The target is urease subunit beta from Nocardia: MIPGEYRLSDEPLPGGDRGAHVSVVMVNTGDRPIQVGSHLHLPEANAALEFDRAATEGCHLDIPAGTSIRFEPGVSRTVACARFGGRR

The starting binder is a nanobody: QVQLVESGGGLVQAGGSLRLSCAASGFTFSDYNTGWYRQAPGKEREFVAAIIIILDKAYYADSVKGRFTISRDNAKNTVYLQMNSLKPEDTAVYYCAVIPPGAESPDDPNNYWGQGTQVTVSS

Folding the sequences together gives this model.
């Protein structure tokens, strides 16, 4: 830890940014639809869904809770991702 | 006004090769994902290969990896599918698709589809 550096996570604010946003492109290379729910830890998503998994460590989709994104075979989507918890 | 025309299908023996072409008119490929799907009688349409424009990268279904190669020529508004080491299970009507980035489904009404070209692989 750098001397003098103090990290206190910001408290969540209603309607405010809740963490770092990462945008990644996901491509379904499988033969069946893939559904990704709002709280799935993204590196654990179905292996047929191709994306930069390392960039999504500690992240979930930045979509309303209880919703999901459906990826049809051969479809790419650029999705926003947010970190779990309140730390940026 | 937008037209996609597939060509290059036909009858070929197992182990052979075919090259499919899909030419677009009234439309420019360079900003769109392009790909190939296929449908055999009595089966659902199946993803084969696509070029994802934002990544400039080709993706393949597992069943065709290492045998098929998708490419495109933006100057000719044409996408190609080189099919090598063909198997009887590759027999299908092959459809070219042009899919806007951000489309959620192959069935999105804003997607463009060709009429299809028959590929038949005999044993």

The site comprises target strand residues V25, V27, N28, R70, F71 and G74 to T78, with loop residues T29, G30, E50, E72 and P73. The nanobody's CDR2 covers target V25 and V27, its framework Y37 and F47 meet target P73, and its CDR3 reaches target E72 and R77. Numbering is sequential along each chain, without an antibody scheme. Nothing is measured in a laboratory: structures and outcomes alike are computed. Each variant is built from and compared with the reference, the best design so far.

The first variant is N33->D + Y59->L + G102->W + E104->G. Initially, N33 hydrogen-bonds to target S76, Y59 rests on target V27 and E50, G102 has no steady partner, and E104 forms a salt bridge with target R77. In this model, the mutations appear to leave the binder worse at binding. No reliable pose emerges to explain why.

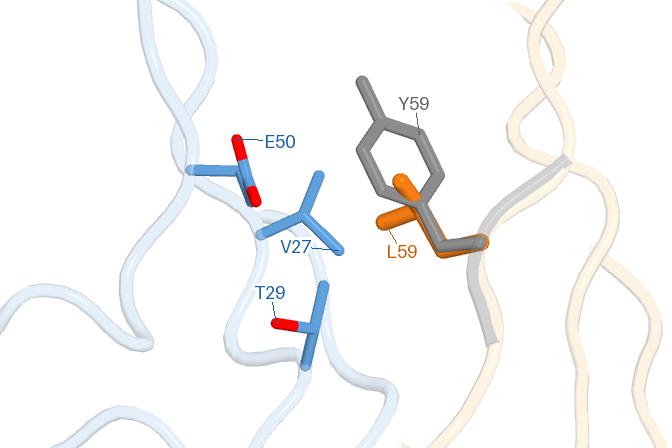
Y59->L, overlaid on the earlier pose, with the old side chain gray, the new orange, and target V27, T29 and E50 blue. Each close-up shows one of several predicted models, with close polar atoms joined by dashes; a bond that most other predictions lack is treated as absent in the text.

Y59->N + G102->Y + A103->V + E104->G revisits three of those positions and adds A103, which grazes target V75 and S76. Predicted affinity moves downward, and the pose is uncertain. Both variants remove Y59 and E104, a possible shared cause.

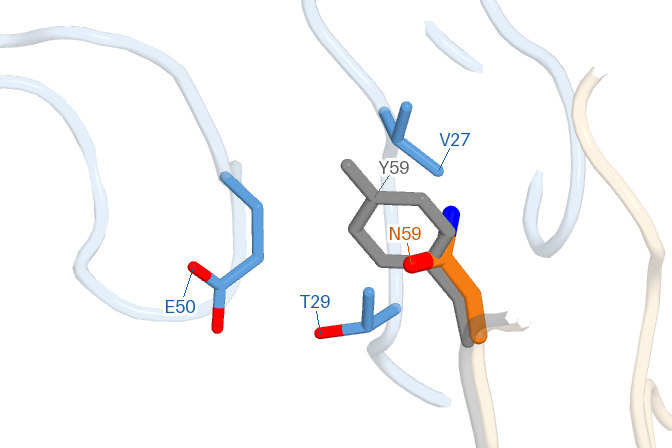
Y59->N on the earlier pose, beside target V27, T29 and E50.

N33->D + N111->S alters the partner of target S76 and a residue without steady contact. The pair is predicted to make a far tighter binder and becomes the reference. D33 keeps the hydrogen bond, G102 gains a backbone-to-backbone bond with target S76, and E104 shifts from target R77 into a salt bridge with target R70. D33, being at the interface, is the likelier cause, although it is not tested alone.

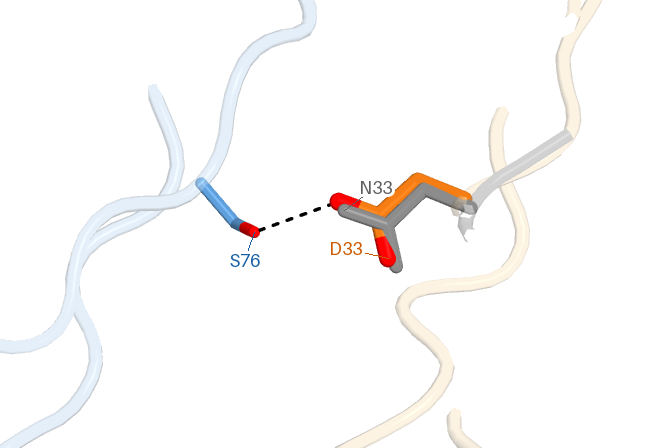
N33->D beside target S76.

D33->Y + I52->V + P101->K + S105->R changes three residues around target S76, of which I52 also touches target V27, plus S105, which hydrogen-bonds to target E72. Introducing them brings a steep decline in predicted binding. The binder cannot be placed confidently; tyrosine may be too bulky for position 33.

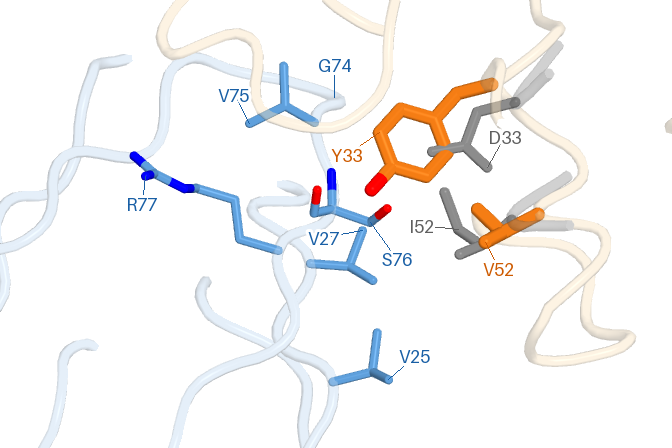
D33->Y + I52->V on the earlier pose, with target V25, V27 and G74 to R77.

In I52->T + E104->L + S105->G + P106->Y, the I52 contact changes along with three residues touching target E72, including the partner of target R70. Against the reference, modelled binding is much weaker. No dependable pose remains, but leucine cannot form a salt bridge, and glycine lacks serine's hydroxyl.

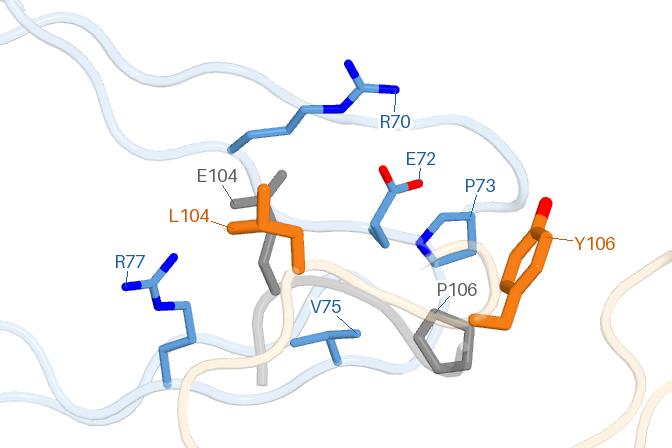
E104->L + P106->Y with target R70, E72, P73, V75 and R77.

I52->V + I54->V + L55->M + E104->L alters the cluster over target V25 and V27, and the bridge to target R70. With these swapped in, the binder ends up far weaker in the prediction. Its placement is unresolved; since the CDR2 mutations are conservative, the lost charge is a plausible cause.

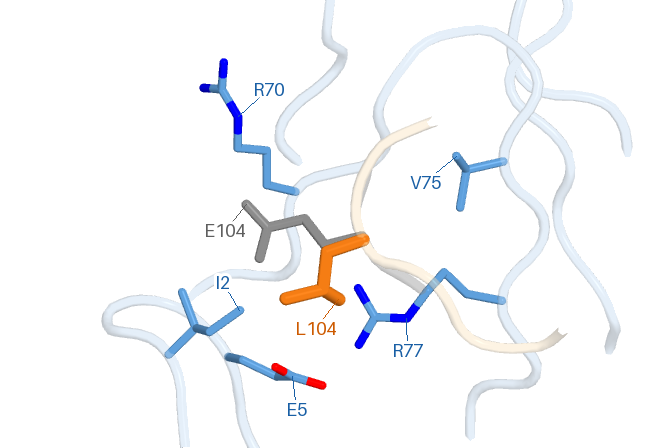
E104->L with target I2, E5, R70, V75 and R77.

I52->K + L55->F replaces side chains lying against target V27 and S76, and target V25, respectively. In this model, the pair appears to leave binding much worse, with no trustworthy pose. Lysine's charge probably suits this nonpolar patch poorly, though phenylalanine may also crowd it.

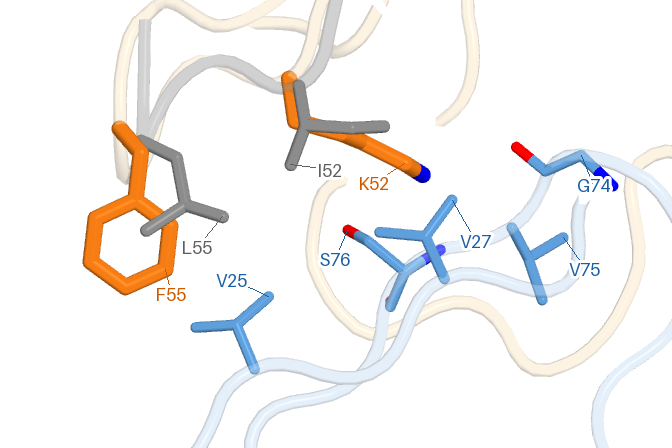
I52->K + L55->F on the earlier pose, near target V25, V27 and S76.

S105->G + P106->L changes two residues resting on target E72. Computed affinity falls sharply. G105 only brushes that glutamate, while L106 bonds to it through the backbone and touches target V75. The links from G102 to target S76 and from E104 to target R70 disappear, suggesting that serine and the rigid proline together hold CDR3 in shape.

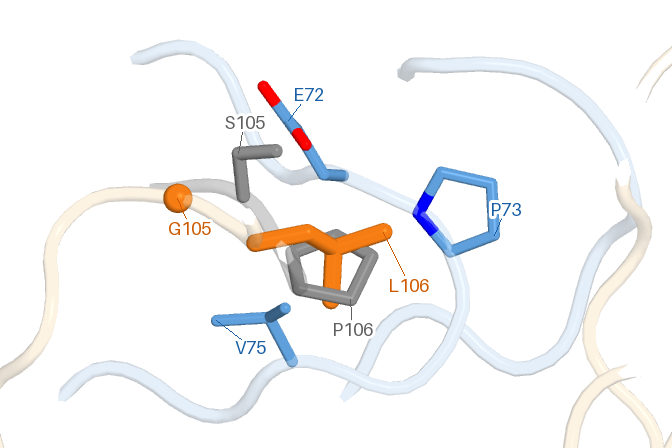
S105->G + P106->L with target E72, P73 and V75.

L55->I + G102->Y + E104->D + P106->A affects contacts with target V25, S76, R70 and E72, respectively. The prediction is a far looser binder. I55 keeps its contact, but Y102 has no steady partner, D104 pairs with target R77, A106 grazes target V75, and S105 releases target E72. Keeping a negative charge at 104 seems insufficient to preserve the loop's arrangement.

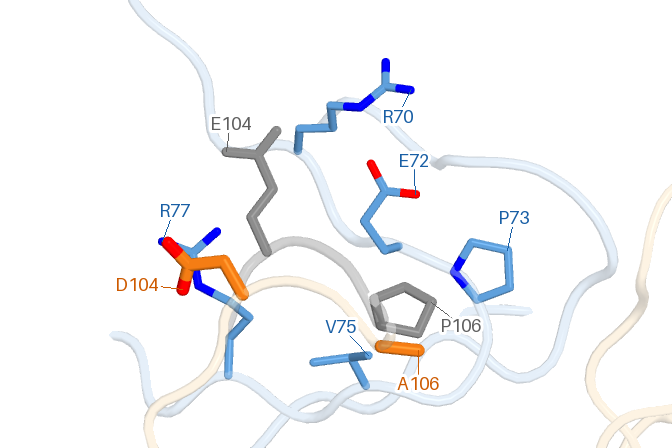
E104->D + P106->A with target R70, E72, V75 and R77.

I52->W + E104->Q replaces the neighbour of target V27 and S76 and the partner of target R70. What follows is a large decline in predicted binding. Without a credible pose, crowding by tryptophan and loss of the charge are both possible causes.

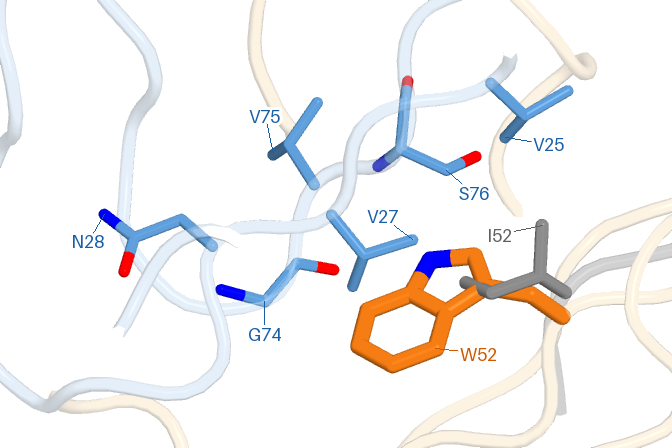
I52->W with target V25, V27, N28 and G74 to S76.

In T28->I + I52->V + I53->E + G102->D, T28 and I53 lack steady contacts, I52 touches target V27 and S76, and G102 bonds to the latter's backbone. Against the reference, modelled binding is stronger, and this variant becomes the reference. V52 preserves the packing, and I28 and E53 still make no steady contact. D102 keeps the backbone bond and adds a hydrogen bond to the backbone of target T78, a plausible but unisolated source of the gain.

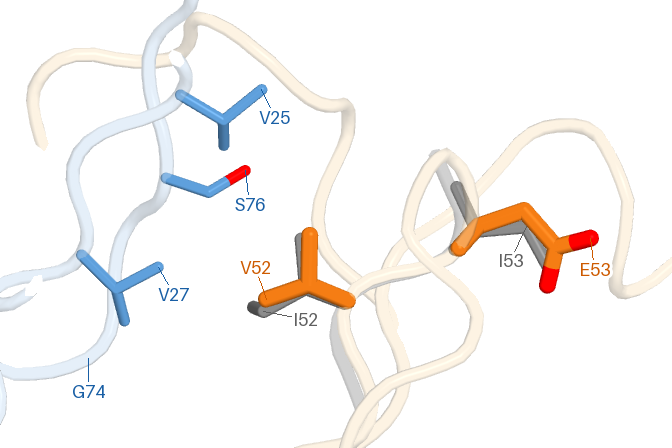
I52->V + I53->E with target V25, V27, G74 and S76.

D33->N + D102->S replaces both aspartates bonded to target S76. The binder ends up much weaker in the model. N33 retains its hydrogen bond, but S102 disengages, and E104 leaves target R70 and E72 for target R77. The aspartates may therefore help position CDR3.

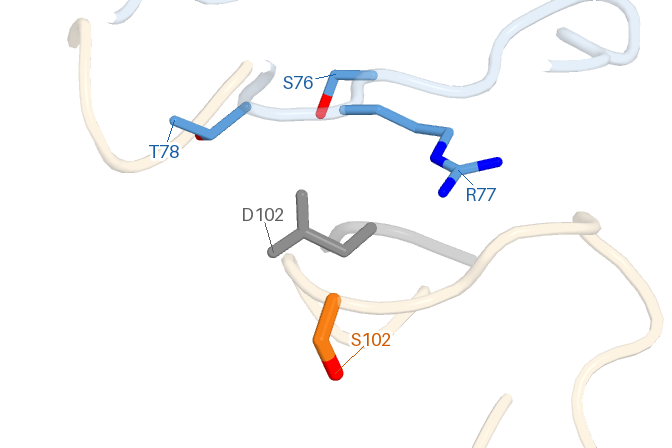
D102->S with target S76, R77 and T78.

Y59->R + P101->K + A103->V + P106->N replaces the ring now over target V27, T29 and E50, two residues grazing target S76, and the proline against target E72. In this model, binding appears far worse. The pose is too uncertain to interpret, though losing two prolines could loosen CDR3.

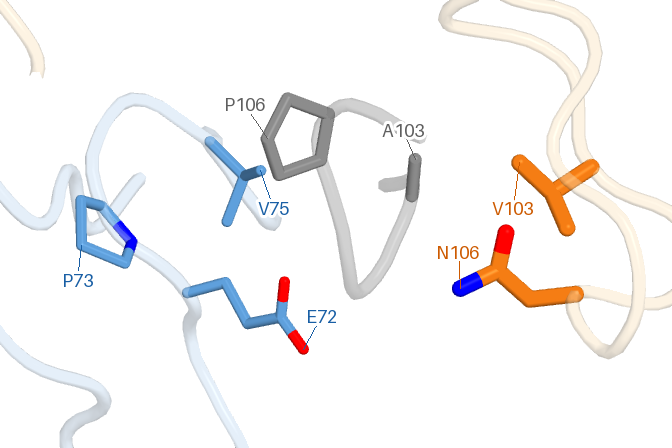
A103->V + P106->N on the earlier pose, with target E72, P73 and V75.

D33->N + V52->N + Y59->H + A103->Y alters a hydrogen bond to target S76, both side chains on target V27, and a light contact with target V75 to R77. Expected affinity drops steeply. No firm placement results; more polar residues may cover the target's valine poorly.

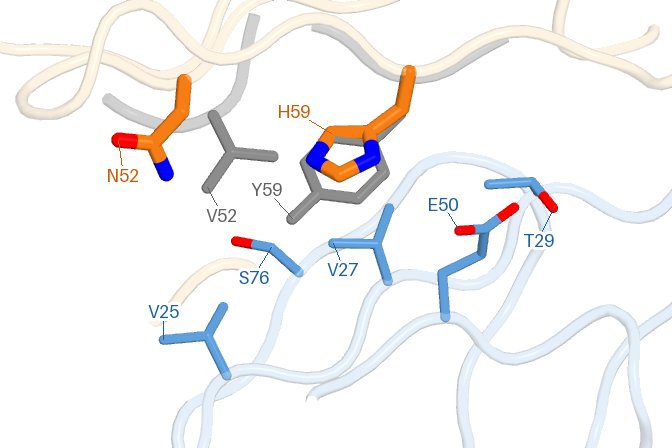
V52->N + Y59->H on the earlier pose, with target V25, V27, T29, E50 and S76.

Y59->S + P101->I + D102->S + P106->V changes the ring on target V27 and CDR3 contacts with target S76, T78 and E72. It is predicted to make a much looser binder. The geometry is unsettled, but serine probably cannot fill tyrosine's space.

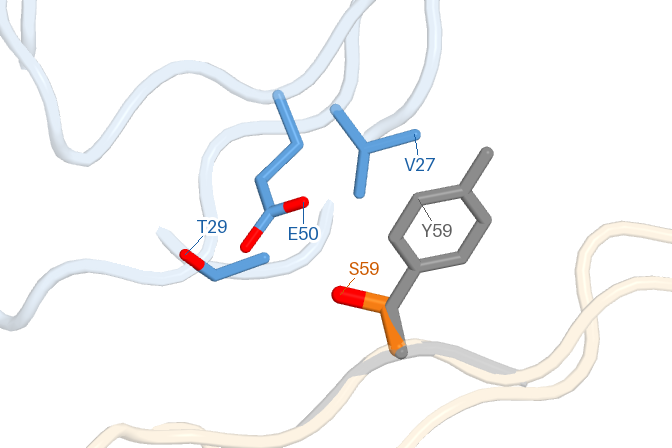
Y59->S on the earlier pose, with target V27, T29 and E50.

D33->N + D102->G restores the starting residues at positions bonded to target S76 and T78. The result is a large decline in computed binding. N33 keeps its bond, G102 merely skims target S76 and R77, and E104 gains a bridge to target R77. Because glycine forms the backbone bond in the earlier D33 reference, losing D33 probably contributes.

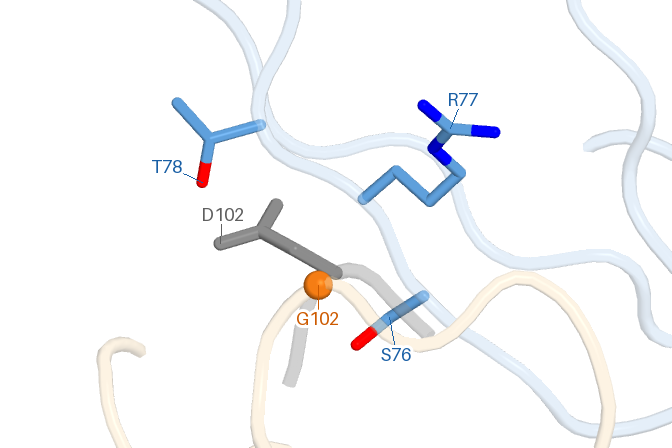
D102->G with target S76, R77 and T78.

D33->G + P101->S + D102->K + S105->T changes three residues around target S76 and the serine bonded to target E72. Against the reference, predicted binding is weaker. T105 preserves serine's contacts, but the other three touch the target only lightly, and E104 loses its bridge to target R70. The missing aspartate bonds are a likely cause.

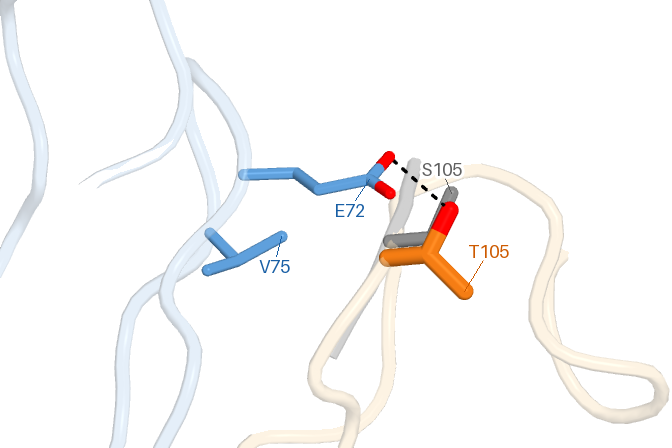
S105->T with target E72 and V75.

I54->Y + Y59->L replaces a neighbour of target V25 and the ring spanning target V27, T29 and E50. The modelled binder ends up far weaker. Y54 still meets target V25, but L59 reaches only target T29, and binder K65 loses a salt bridge to target E50. Leucine may be too small to replace the ring, although Y54 could share responsibility.

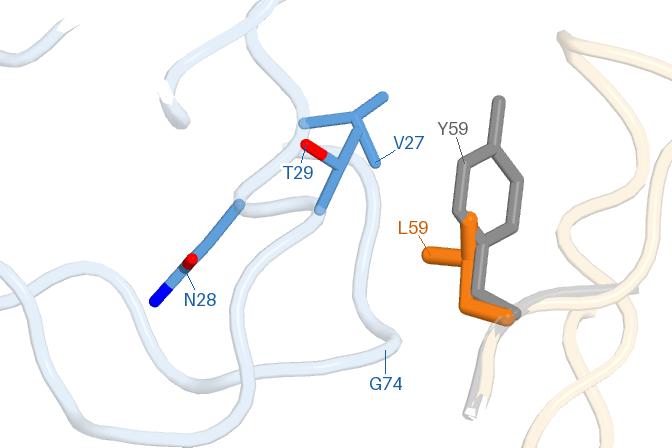
Y59->L, with the old binder laid onto the new pose, beside target V27, N28, T29 and G74.

The best design carries T28->I + N33->D + I52->V + I53->E + G102->D + N111->S. Its modelled interface is confident, and it is predicted to bind far better than the start.

Its sequence is: QVQLVESGGGLVQAGGSLRLSCAASGFIFSDYDTGWYRQAPGKEREFVAAIVEILDKAYYADSVKGRFTISRDNAKNTVYLQMNSLKPEDTAVYYCAVIPPDAESPDDPNSYWGQGTQVTVSS

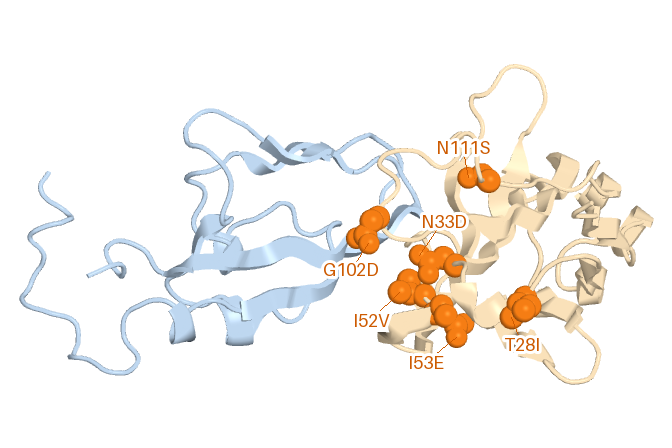
The final complex, with the target pale blue, the binder pale orange, and side chains differing from the start as orange spheres.

The predictions favor a binder that combines nonpolar cover of target V25 and V27 with polar contacts from target R70 to T78. The cover comes from aliphatic side chains at binder positions 52, 54 and 55 and tyrosine at 59. Framework Y37 and F47 engage the region around target P73, and K65 pairs with target E50, though none of these is varied. On the polar side, the favored binder has D33 bonded to target S76, D102 to target S76 and T78, E104 paired with target R70, and a small hydroxyl-bearing residue at 105 followed by P106 against target E72.

The predictions disfavor polar, charged or bulky residues at binder position 52, and replacement of D33, Y59, D102, E104 or P106. Because every variant combines mutations, these preferences for individual positions remain inferences.